The surface this binder covers is a short helix, a few neighbouring strand residues and a long stretch of loop on a plant ATP-dependent RNA helicase. It mixes exposed hydrophobic side chains with charged ones, and the binder that meets it is a nanobody.

Here is the target: MDSTDSLNPNRALTDTRFSDLKPPLSRPVLDALTQAGFHHCTPVQATTIPLLCGYKDVAVDAATGSGKTLAFVVPLVEILRRSSSPPKPLQVMGIIISPTRELSSQIYSVAQPFIATLSNFKSVLLVGGVDVKADLKRIEEEGANLLIGTPGRLFDIMERLDILDFRNLEVTDPIS

And here is our starting design: EVQLVESGGGLVQAGGSLRLSCVASGITALSKRMAWYRQPPGNERDWVATILSVNTYYADSVKGRFTVSRDNAKNTLYLQMNSLEPEDTATYYCWDIKNKIWGQGTLVTVSS

The predicted pose of the binder on its target:
Amino acid sequence: MDSTDSLNPNRALTDTRFSDLKPPLSRPVLDALTQAGFHHCTPVQATTIPLLCGYKDVAVDAATGSGKTLAFVVPLVEILRRSSSPPKPLQVMGIIISPTRELSSQIYSVAQPFIATLSNFKSVLLVGGVDVKADLKRIEEEGANLLIGTPGRLFDIMERLDILDFRNLEVTDPIS
Amino acid sequence: EVQLVESGGGLVQAGGSLRLSCVASGITALSKRMAWYRQPPGNERDWVATILSVNTYYADSVKGRFTVSRDNAKNTLYLQMNSLEPEDTATYYCWDIKNKIWGQGTLVTVSS
């Protein structure tokens, strides 16, 4: 892998491996990265992942393009893993907010192998274009611990479902 | 217990402006995660705007016309509404997302 990448000057900006990051990523996340074929960080991943892992912010604003998805999905999953117990089915532990249905769907798909490393964690994609009642029913039946979506649908659902618990949506606190 | 009180509503002509205020009391600080919703007469509440600490989000129908902001020293959330249209007529509510507390609402009427 590295020898073929070193022959491409557009890709020679960093040889940092995900396994070399400090502080270390958890074993389940490293295994998920390897299984998905990711071994080396892009420059933005090498810089951003350690930084975001130092925060407790579980409300992610994904306004940037899709090329940076792992840069915030990996640290979000690590932050969510810090919980000492599995969440209850209707405890919302995090949100990812994205400006478009297409980017939200892409983030959701990319995130699945990493979310799967969390015990009893249910993610839900909340974008427009379908009847909101379908989203309500799905959440009521299956639970929701991570909400990924566009602002309008996401905040509409959060208002409509009184049974959702938002007490664990923490504000960022890098030290405490 | 946090209590939320909206003010600044009233009657305004189309094209006009209003600034709504939502004042938090009972606890020391306005929540980091606040929103504005509105309920048009005879309809369900619609999402208007959300502020998550410093990031803001707006419904498509109000983008470019409405601005949400906060003044933490005064424990106050604001909604600046410009270029008002008759379709903006509604009772406006602020909402504390974490604590699920609603204000009592302030009526905005926009005449043609």
């Amino acid at each position: 892998m590295d020898s073929t990448d070193s022959l491409n000057p557009n890709r020679a900006l960093t040889d940092t491996r995900f396994s070399d990051l400090k502080p270390p990523l958890s074993r389940p996340v490293l295994d998920a990265l390897t299984q998905a074929g990711f071994h080396h960080c892009t420059p933005v991943q090498a810089t951003t992942i350690p930084l975001l892992c130092g925060y407790k912010d579980v409300a992610v604003d994904a306004a940037t393009g899709s090329g940076k998805t792992l840069a915030f999905v990996v640290p979000l999953v690590e932050i969510l893993r810090r919980s000492s117990s599995p969440p209850k089915p209707l405890q919302v532990m995090g949100i990812i907010i994205s400006p478009t249905r297409e980017l939200s769907s892409q983030i959701y798909s990319v995130a699945q192998p990493f979310i799967a490393t969390l015990s009893n964690f249910k993610s839900v994609l909340l974008v427009g274009g379908v009847d909101v009642k379908a989203d309500l029913k799905r959440i009521e039946e299956e639970g929701a611990n991570l909400l990924i979506g566009t602002p309008g649908r996401l905040f509409d659902i959060m208002e409509r479902l009184d049974i959702l618990d938002f007490r664990n949506l923490e504000v960022t606190d890098p030290i405490s | 217990e946090v209590q939320l009180v909206e003010s600044g509503g009233g009657l305004v002509q189309a094209g006009g402006s209003l600034r709504l205020s939502c004042v938090a009391s009972g606890i020391t600080a306005l929540s980091k995660r606040m929103a504005w919703y509105r309920q048009p007469p005879g309809n369900e509440r619609d999402w208007v705007a959300t502020i998550l600490s410093v990031n803001t989000y707006y419904a498509d129908s109000v983008k470019g016309r409405f601005t949400v902001s906060r003044d933490n020293a005064k424990n106050t959330l604001y909604l600046q509404m410009n270029s008002l249209e008759p379709e903006d007529t509604a009772t406006y509510y602020c909402w504390d997302i974490k604590n699920k507390i609603w204000g009592q609402g302030t009526l905005v009427t926009v005449s043609s």

Residues are numbered sequentially along each chain, not by an antibody scheme. Every structure and every change in binding we discuss is computed, and none is measured.

At the outset, the binder's framework and CDR2 loop cover the helix carrying target Phe155 and Glu159. CDR2 also reaches the strands, while CDR1 and CDR3 meet the long loop.

## Candidate 1: position 97

We begin with valine in place of binder Ile97, which rests against target Phe166. After this mutation, the binder is predicted to hold on more loosely than the starting design, which remains the current lead. No reliable pose emerges, but valine is one carbon shorter and may fall short of the ring.

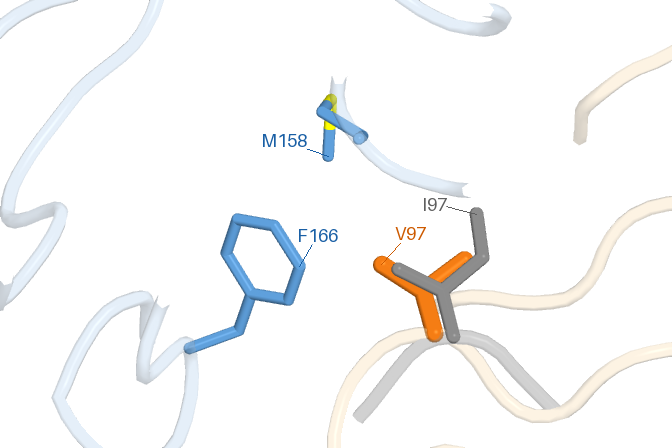
Valine in place of binder Ile97 near target Met158 and Phe166, with the old side chain gray, the new one orange and the target blue. The close-ups each come from a single predicted structure, whose polar contacts are dashed; the text follows the consensus of the predictions, so the two can differ.

## Candidate 2: positions 33, 55 and 57

Next come lysine in place of binder Arg33, histidine in place of Asn55 and arginine in place of Tyr57. Arg33 hydrogen-bonds to the target's loop backbone and the other two to target Asp61, while the tyrosine also covers target Ile97, Pro151 and Phe155. This form is predicted to grip far less tightly. Its placement is uncertain, though charge on that hydrophobic patch may be costly.

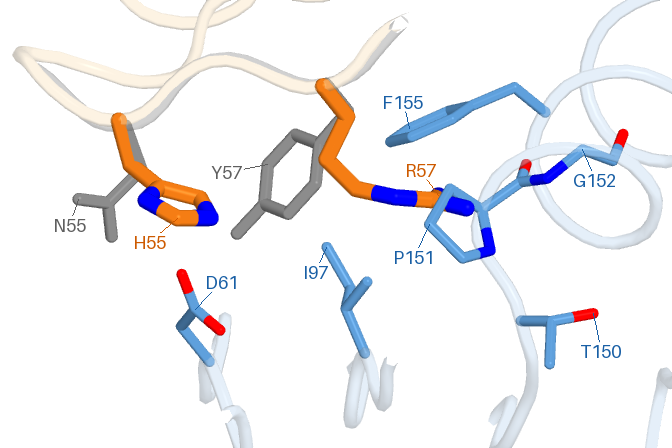
Arginine in place of Tyr57 and histidine in place of Asn55, overlaid on the earlier pose near target Asp61 and Phe155.

## Candidate 3: positions 30, 98 and 99

Now take arginine in place of binder Leu30, arginine in place of Lys98 and aspartate in place of Asn99. Only Lys98 reaches the target, grazing its Phe166 and Arg167. The trio is worth a look, because it improves predicted binding, and it becomes the current lead. Arg98 settles against target Arg167 and Asp99 brushes it, while Arg30 makes no lasting contact and binder Lys32 leaves target Val171. A closer fit around Arg167 may help, but we cannot credit one mutation.

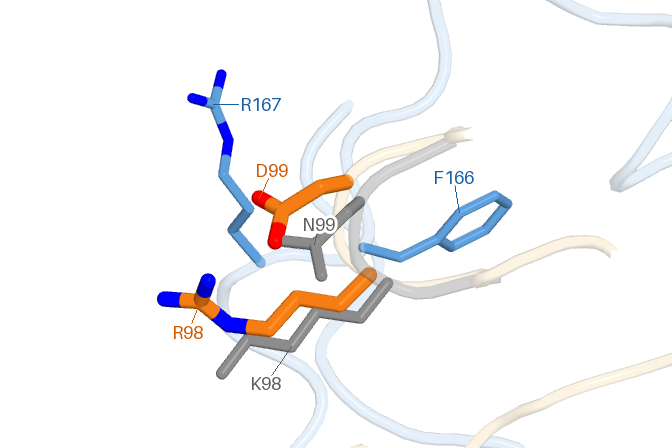
Arginine in place of Lys98 and aspartate in place of Asn99, beside target Phe166 and Arg167.

## Candidate 4: positions 50, 55 and 57

Here we have tyrosine in place of binder Thr50, isoleucine in place of Asn55 and tryptophan in place of Tyr57. The originals cover the area around target Phe155 and Asp61. We expect binding to fall steeply, according to the calculation. There is no dependable pose, but two larger rings could crowd this patch.

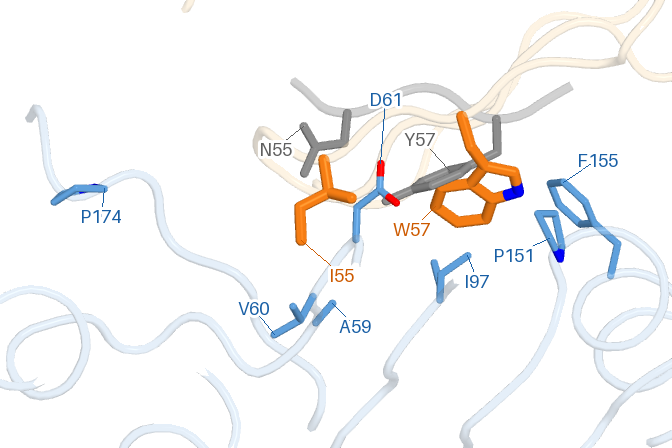
Tryptophan in place of Tyr57 and isoleucine in place of Asn55, near target Asp61, Pro151 and Phe155.

## Candidate 5: positions 33 and 52

Consider alanine in place of binder Arg33, which lies along target Leu169 and Val171, and arginine in place of Leu52, which skims target Ala59, Ile95, Ile97 and Phe155. Following these mutations, the binder is expected to bind far less tightly. Ala33 loses the loop contacts, and Arg52 meets target Ala59. Both lost packing and charge in greasy surroundings could contribute.

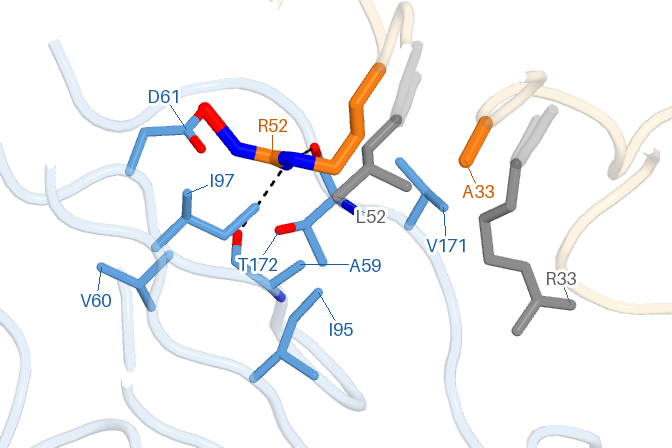
Arginine in place of Leu52 and alanine in place of Arg33, near target Ala59 and Val171.

## Candidate 6: positions 50, 52 and 54

This candidate has aspartate in place of binder Thr50, isoleucine in place of Leu52 and proline in place of Val54. Thr50 leans on target Phe155, Leu52 grazes it, and Val54 has no regular partner. The predicted verdict is a large setback. Without a trustworthy structure, we can only suspect a buried carboxylate or a loop distorted by proline.

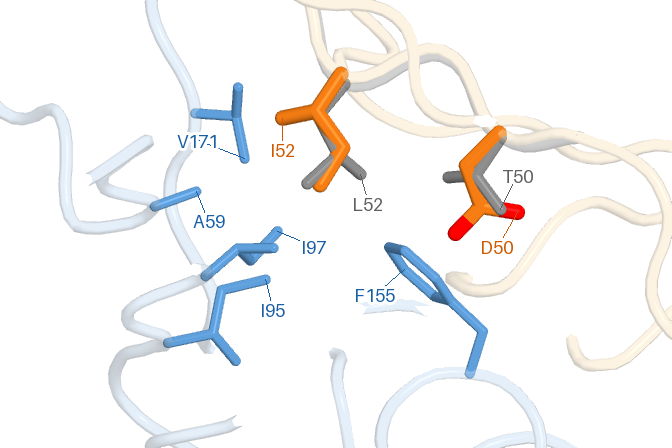
Isoleucine in place of Leu52 and aspartate in place of Thr50, overlaid on the earlier pose near target Ile97 and Phe155.

## Candidate 7: positions 52, 57 and 99

We move to tyrosine in place of binder Leu52, valine in place of Tyr57 and arginine in place of Asp99. The first two sites face target Ile97 and Phe155, and the third brushes target Arg167. The modelled hold is far looser than the current lead's. The contacts are unresolved, but valine probably cannot cover what a ring does.

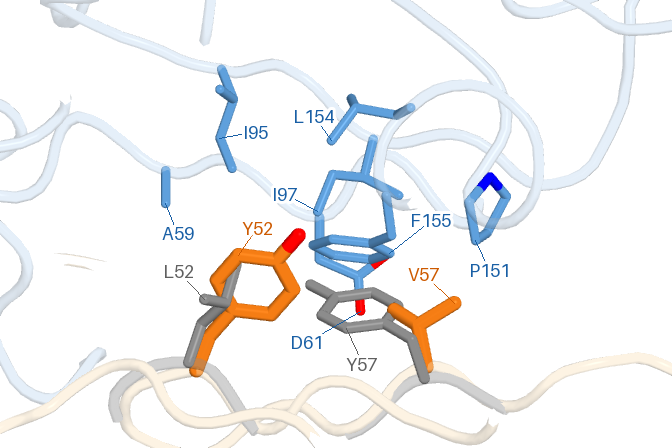
Tyrosine in place of Leu52 and valine in place of Tyr57, overlaid on the earlier pose near target Ile97 and Phe155.

## Candidate 8: positions 97 and 99

Next is methionine in place of binder Ile97, which contacts target Phe166, with glycine in place of Asp99, lightly touching target Arg167. This form grips less tightly in the prediction. Met97 adds target Phe155 and Met158, but binder Trp95 loses Met158 and Gly99 has no steady partner. Methionine may be gaining contacts at its neighbour's expense.

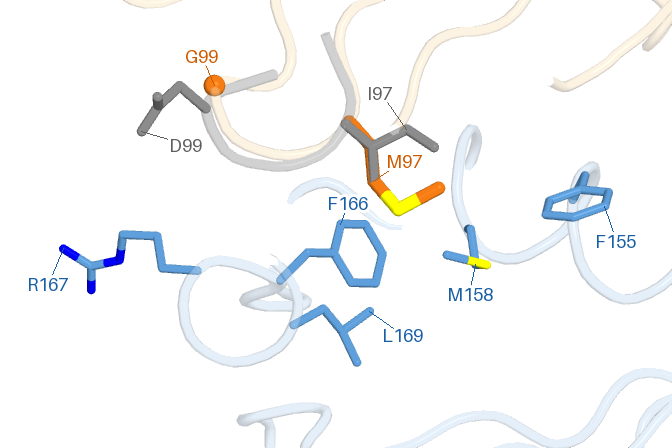
Methionine in place of binder Ile97 and glycine in place of Asp99, near target Met158, Phe166 and Arg167.

## Candidate 9: position 33

Now lysine in place of binder Arg33 comes alone. The arginine hydrogen-bonds to target Leu169's backbone and lies against Leu169 and Val171. This one is worth a look, because it hardly moves predicted binding, and the current lead stays. Lysine reproduces those contacts, presumably through its similar reach, so the loss in candidate 2 likely arises in CDR2.

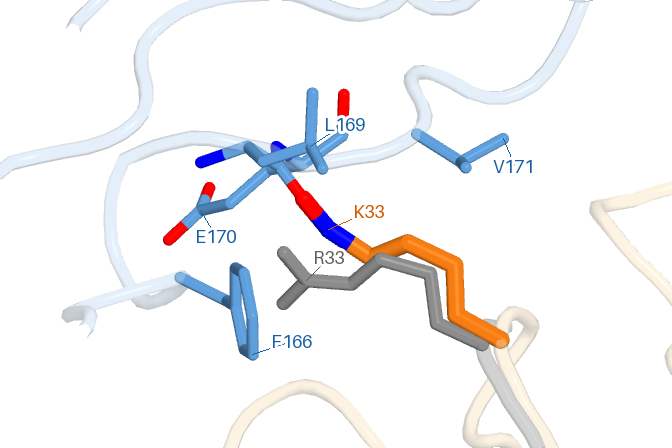
Lysine in place of Arg33, beside target Leu169 and Val171.

## Candidate 10: positions 50 and 55

Take isoleucine in place of binder Thr50, against target Phe155, and arginine in place of Asn55, just reaching target Asp61. The model expects binding to fall. Both new residues keep those partners, while binder Trp95 loses target Met158, hinting at a shift in how the binder sits.

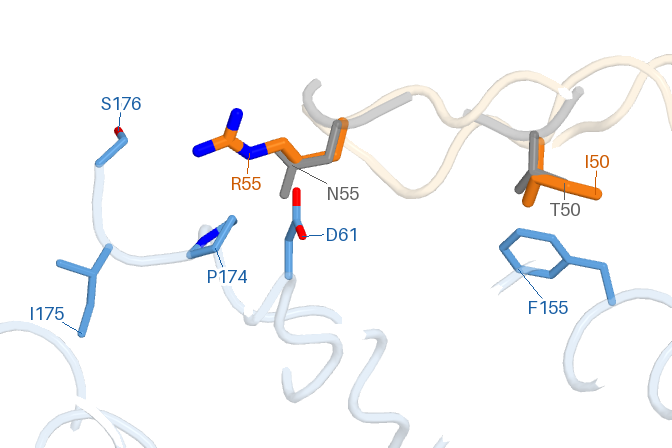
Arginine in place of Asn55 and isoleucine in place of Thr50, near target Asp61 and Phe155.

## Candidate 11: positions 32, 52 and 57

Here are isoleucine in place of binder Lys32, glycine in place of Leu52 and phenylalanine in place of Tyr57. Lys32 currently forms a salt bridge with target Asp173, and the others face target Ile97 and Phe155. This binder is predicted to bind far less tightly. No pose is convincing, but losing a charge, a hydrophobic side chain and a hydroxyl could each matter.

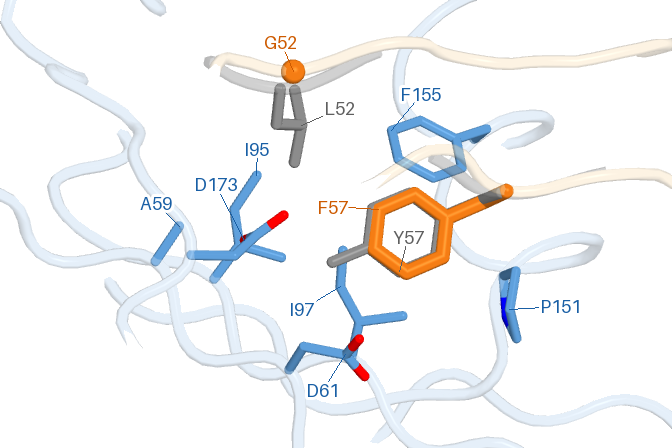
Phenylalanine in place of Tyr57 and glycine in place of Leu52, near target Asp61, Ile97 and Phe155.

## Candidate 12: position 100

We turn to methionine in place of binder Lys100, which rests on target Phe166 and hydrogen-bonds to the backbone of target Asp162 and Leu164. In short, the prediction is a major setback. The geometry is uncertain, but methionine has no amine to offer backbone carbonyls, which probably explains the loss.

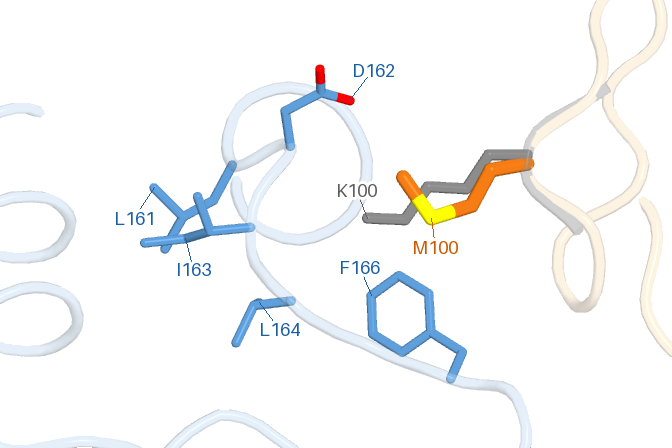
Methionine in place of Lys100, overlaid on the earlier pose near target Asp162, Leu164 and Phe166.

## Candidate 13: positions 52 and 53

Consider methionine in place of binder Leu52, which only skims the target's strands and Phe155, and glycine in place of Ser53, which has no stable contact. After these mutations, the binder is predicted to hold on more tightly, and this becomes the current lead. Met52 presses against target Phe155, and Gly53 grazes target Val171. Added flexibility from either mutation may let the loop settle.

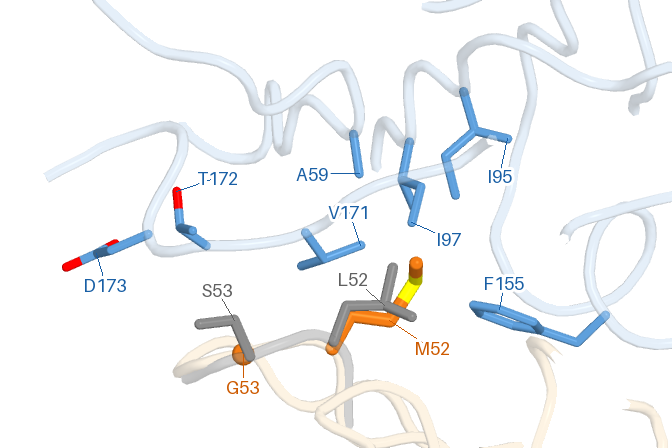
Methionine in place of Leu52 and glycine in place of Ser53, near target Phe155 and Val171.

## Candidate 14: positions 50 and 55

Isoleucine in place of binder Thr50 returns, now with phenylalanine in place of Asn55. The originals touch target Phe155 and Asp61, respectively. This form's computed grip is far weaker. Both contacts persist, but binder Met52 loses Phe155. Isoleucine may displace the methionine, and a phenyl ring is probably a poor partner for aspartate.

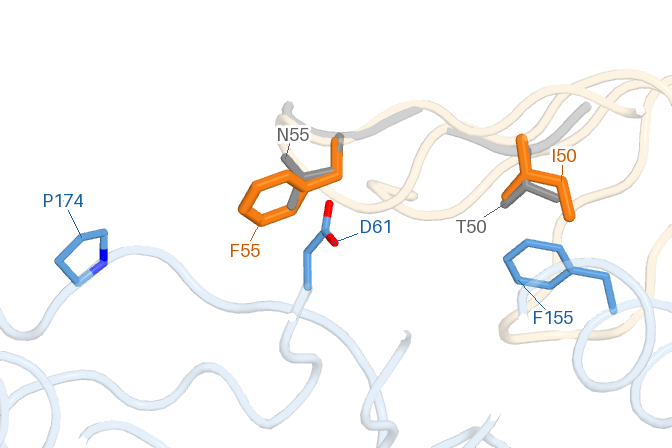
Phenylalanine in place of Asn55 and isoleucine in place of Thr50, near target Asp61 and Phe155.

## Candidate 15: position 95

Next is arginine in place of binder Trp95, which lies against target Glu159. It deserves a look, because it severely impairs predicted binding. Arginine only brushes target Met158 and Glu159, forming no salt bridge, and binder Arg33 loses its packing against target Leu169. The broad ring apparently matters more than a complementary charge.

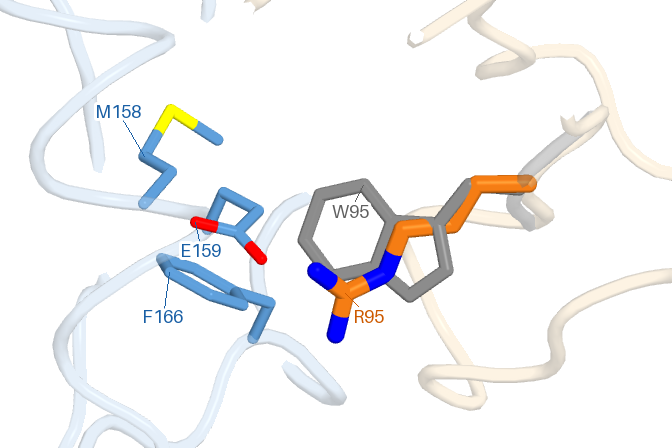
Arginine in place of Trp95, beside target Met158, Glu159 and Phe166.

## Candidate 16: positions 52, 53 and 57

Now we have asparagine in place of binder Met52, threonine in place of Gly53 and phenylalanine in place of Tyr57. Met52 and Tyr57 touch target Phe155, Gly53 grazes target Val171, and Tyr57 hydrogen-bonds to target Asp61. The model expects binding to fall sharply. It gives no clear pose, but phenylalanine cannot make that bond, and asparagine may be too polar here.

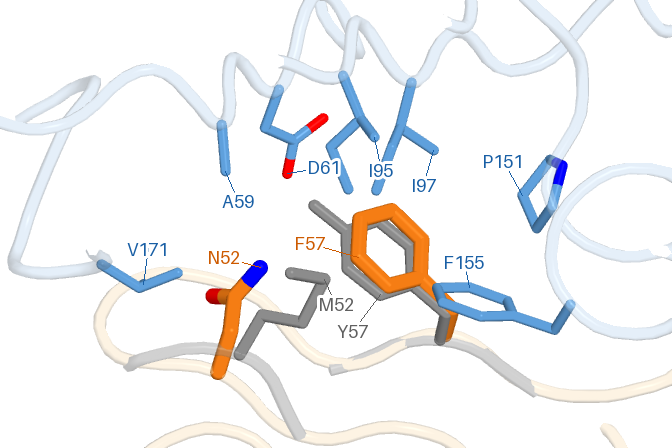
Phenylalanine in place of Tyr57 and asparagine in place of Met52, near target Asp61 and Phe155.

## Candidate 17: position 33

Take phenylalanine in place of binder Arg33, which still lies along target Leu169 and Val171 and bonds to the backbone. Following this mutation, the binder is expected to bind far more tightly, and it becomes the current lead. The ring keeps both neighbours and adds target Phe155 and Met158, suggesting that hydrophobic filling outweighs the hydrogen bond. Elsewhere, binder Lys32 gains packing with target Val171 and Asp173, Met52 trades target Phe155 for Ala59, and Arg98 stops packing against target Arg167.

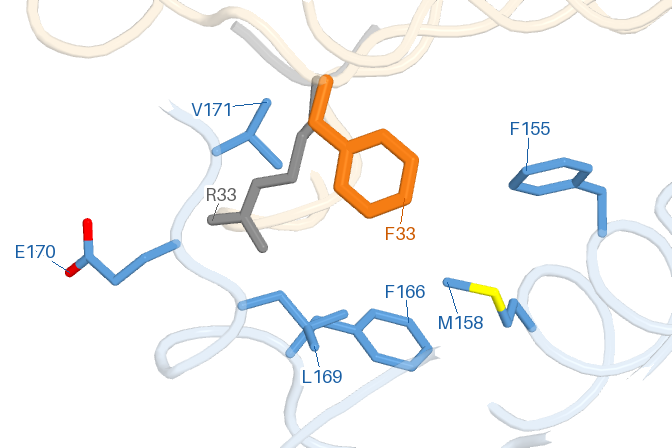
Phenylalanine in place of Arg33, among target Phe155, Met158, Leu169 and Val171.

## Candidate 18: positions 50, 57 and 97

This candidate carries leucine in place of binder Thr50, valine in place of Tyr57 and serine in place of binder Ile97. All three originals touch target Phe155, and the isoleucine also meets target Phe166. Our summary is a large predicted setback. The arrangement is unresolved, but shrinking two side chains plausibly uncovers hydrophobic surface.

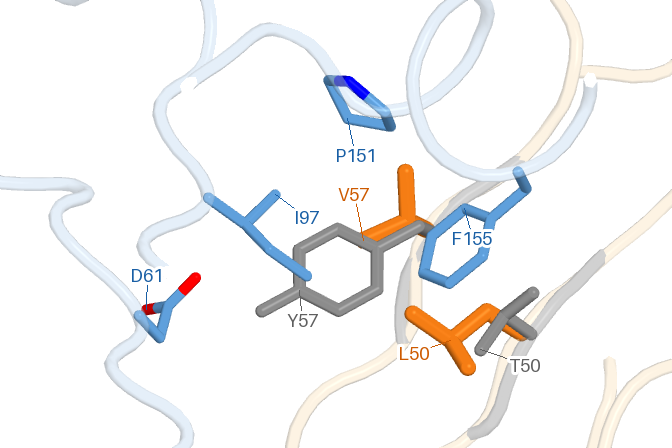
Valine in place of Tyr57 and leucine in place of Thr50, overlaid on the earlier pose near target Asp61 and Phe155.

## What this target wants

The best design overall is candidate 17, carrying Arg30, Phe33, Met52, Gly53, Arg98 and Asp99. Its interface is modelled with confidence, and its predicted binding is far better than the starting design's.

Here is its sequence: EVQLVESGGGLVQAGGSLRLSCVASGITARSKFMAWYRQPPGNERDWVATIMGVNTYYADSVKGRFTVSRDNAKNTLYLQMNSLEPEDTATYYCWDIRDKIWGQGTLVTVSS

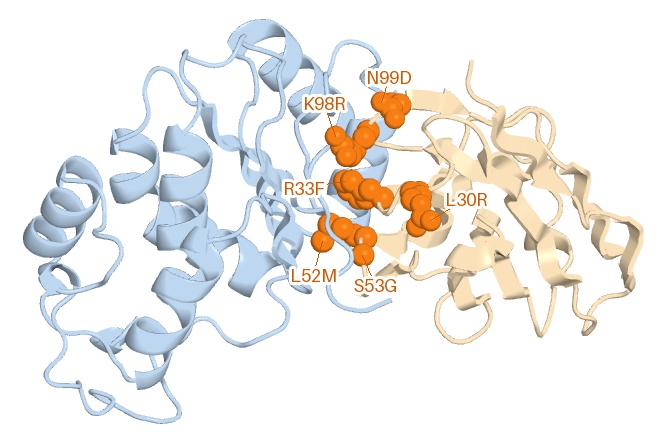
The whole final complex, with the target pale blue, the binder pale orange and side chains that differ from the start as orange spheres.

The predictions favor hydrophobic cover over target Phe155, Met158 and Phe166. Single mutations support binder Phe33, the broad ring of Trp95 and the full length of Ile97. They also support Lys100, whose amine can bond to the target's loop backbone. The binder's framework residues Tyr37, Arg45, Trp47 and Trp102 hold the helix, though they go untested.

With less certainty, because these mutations come in groups, the predictions favor a small Thr50, a polar Asn55, and Tyr57, whose ring covers hydrophobic surface while its hydroxyl reaches target Asp61. The same goes for the flexible pair Met52 and Gly53, and for Arg98, which ends up in a salt bridge with target Glu170.

They argue against trimming binder Ile97, removing the amine at 100 or trading Trp95 for arginine, and probably against putting charge on the hydrophobic patch beneath CDR2.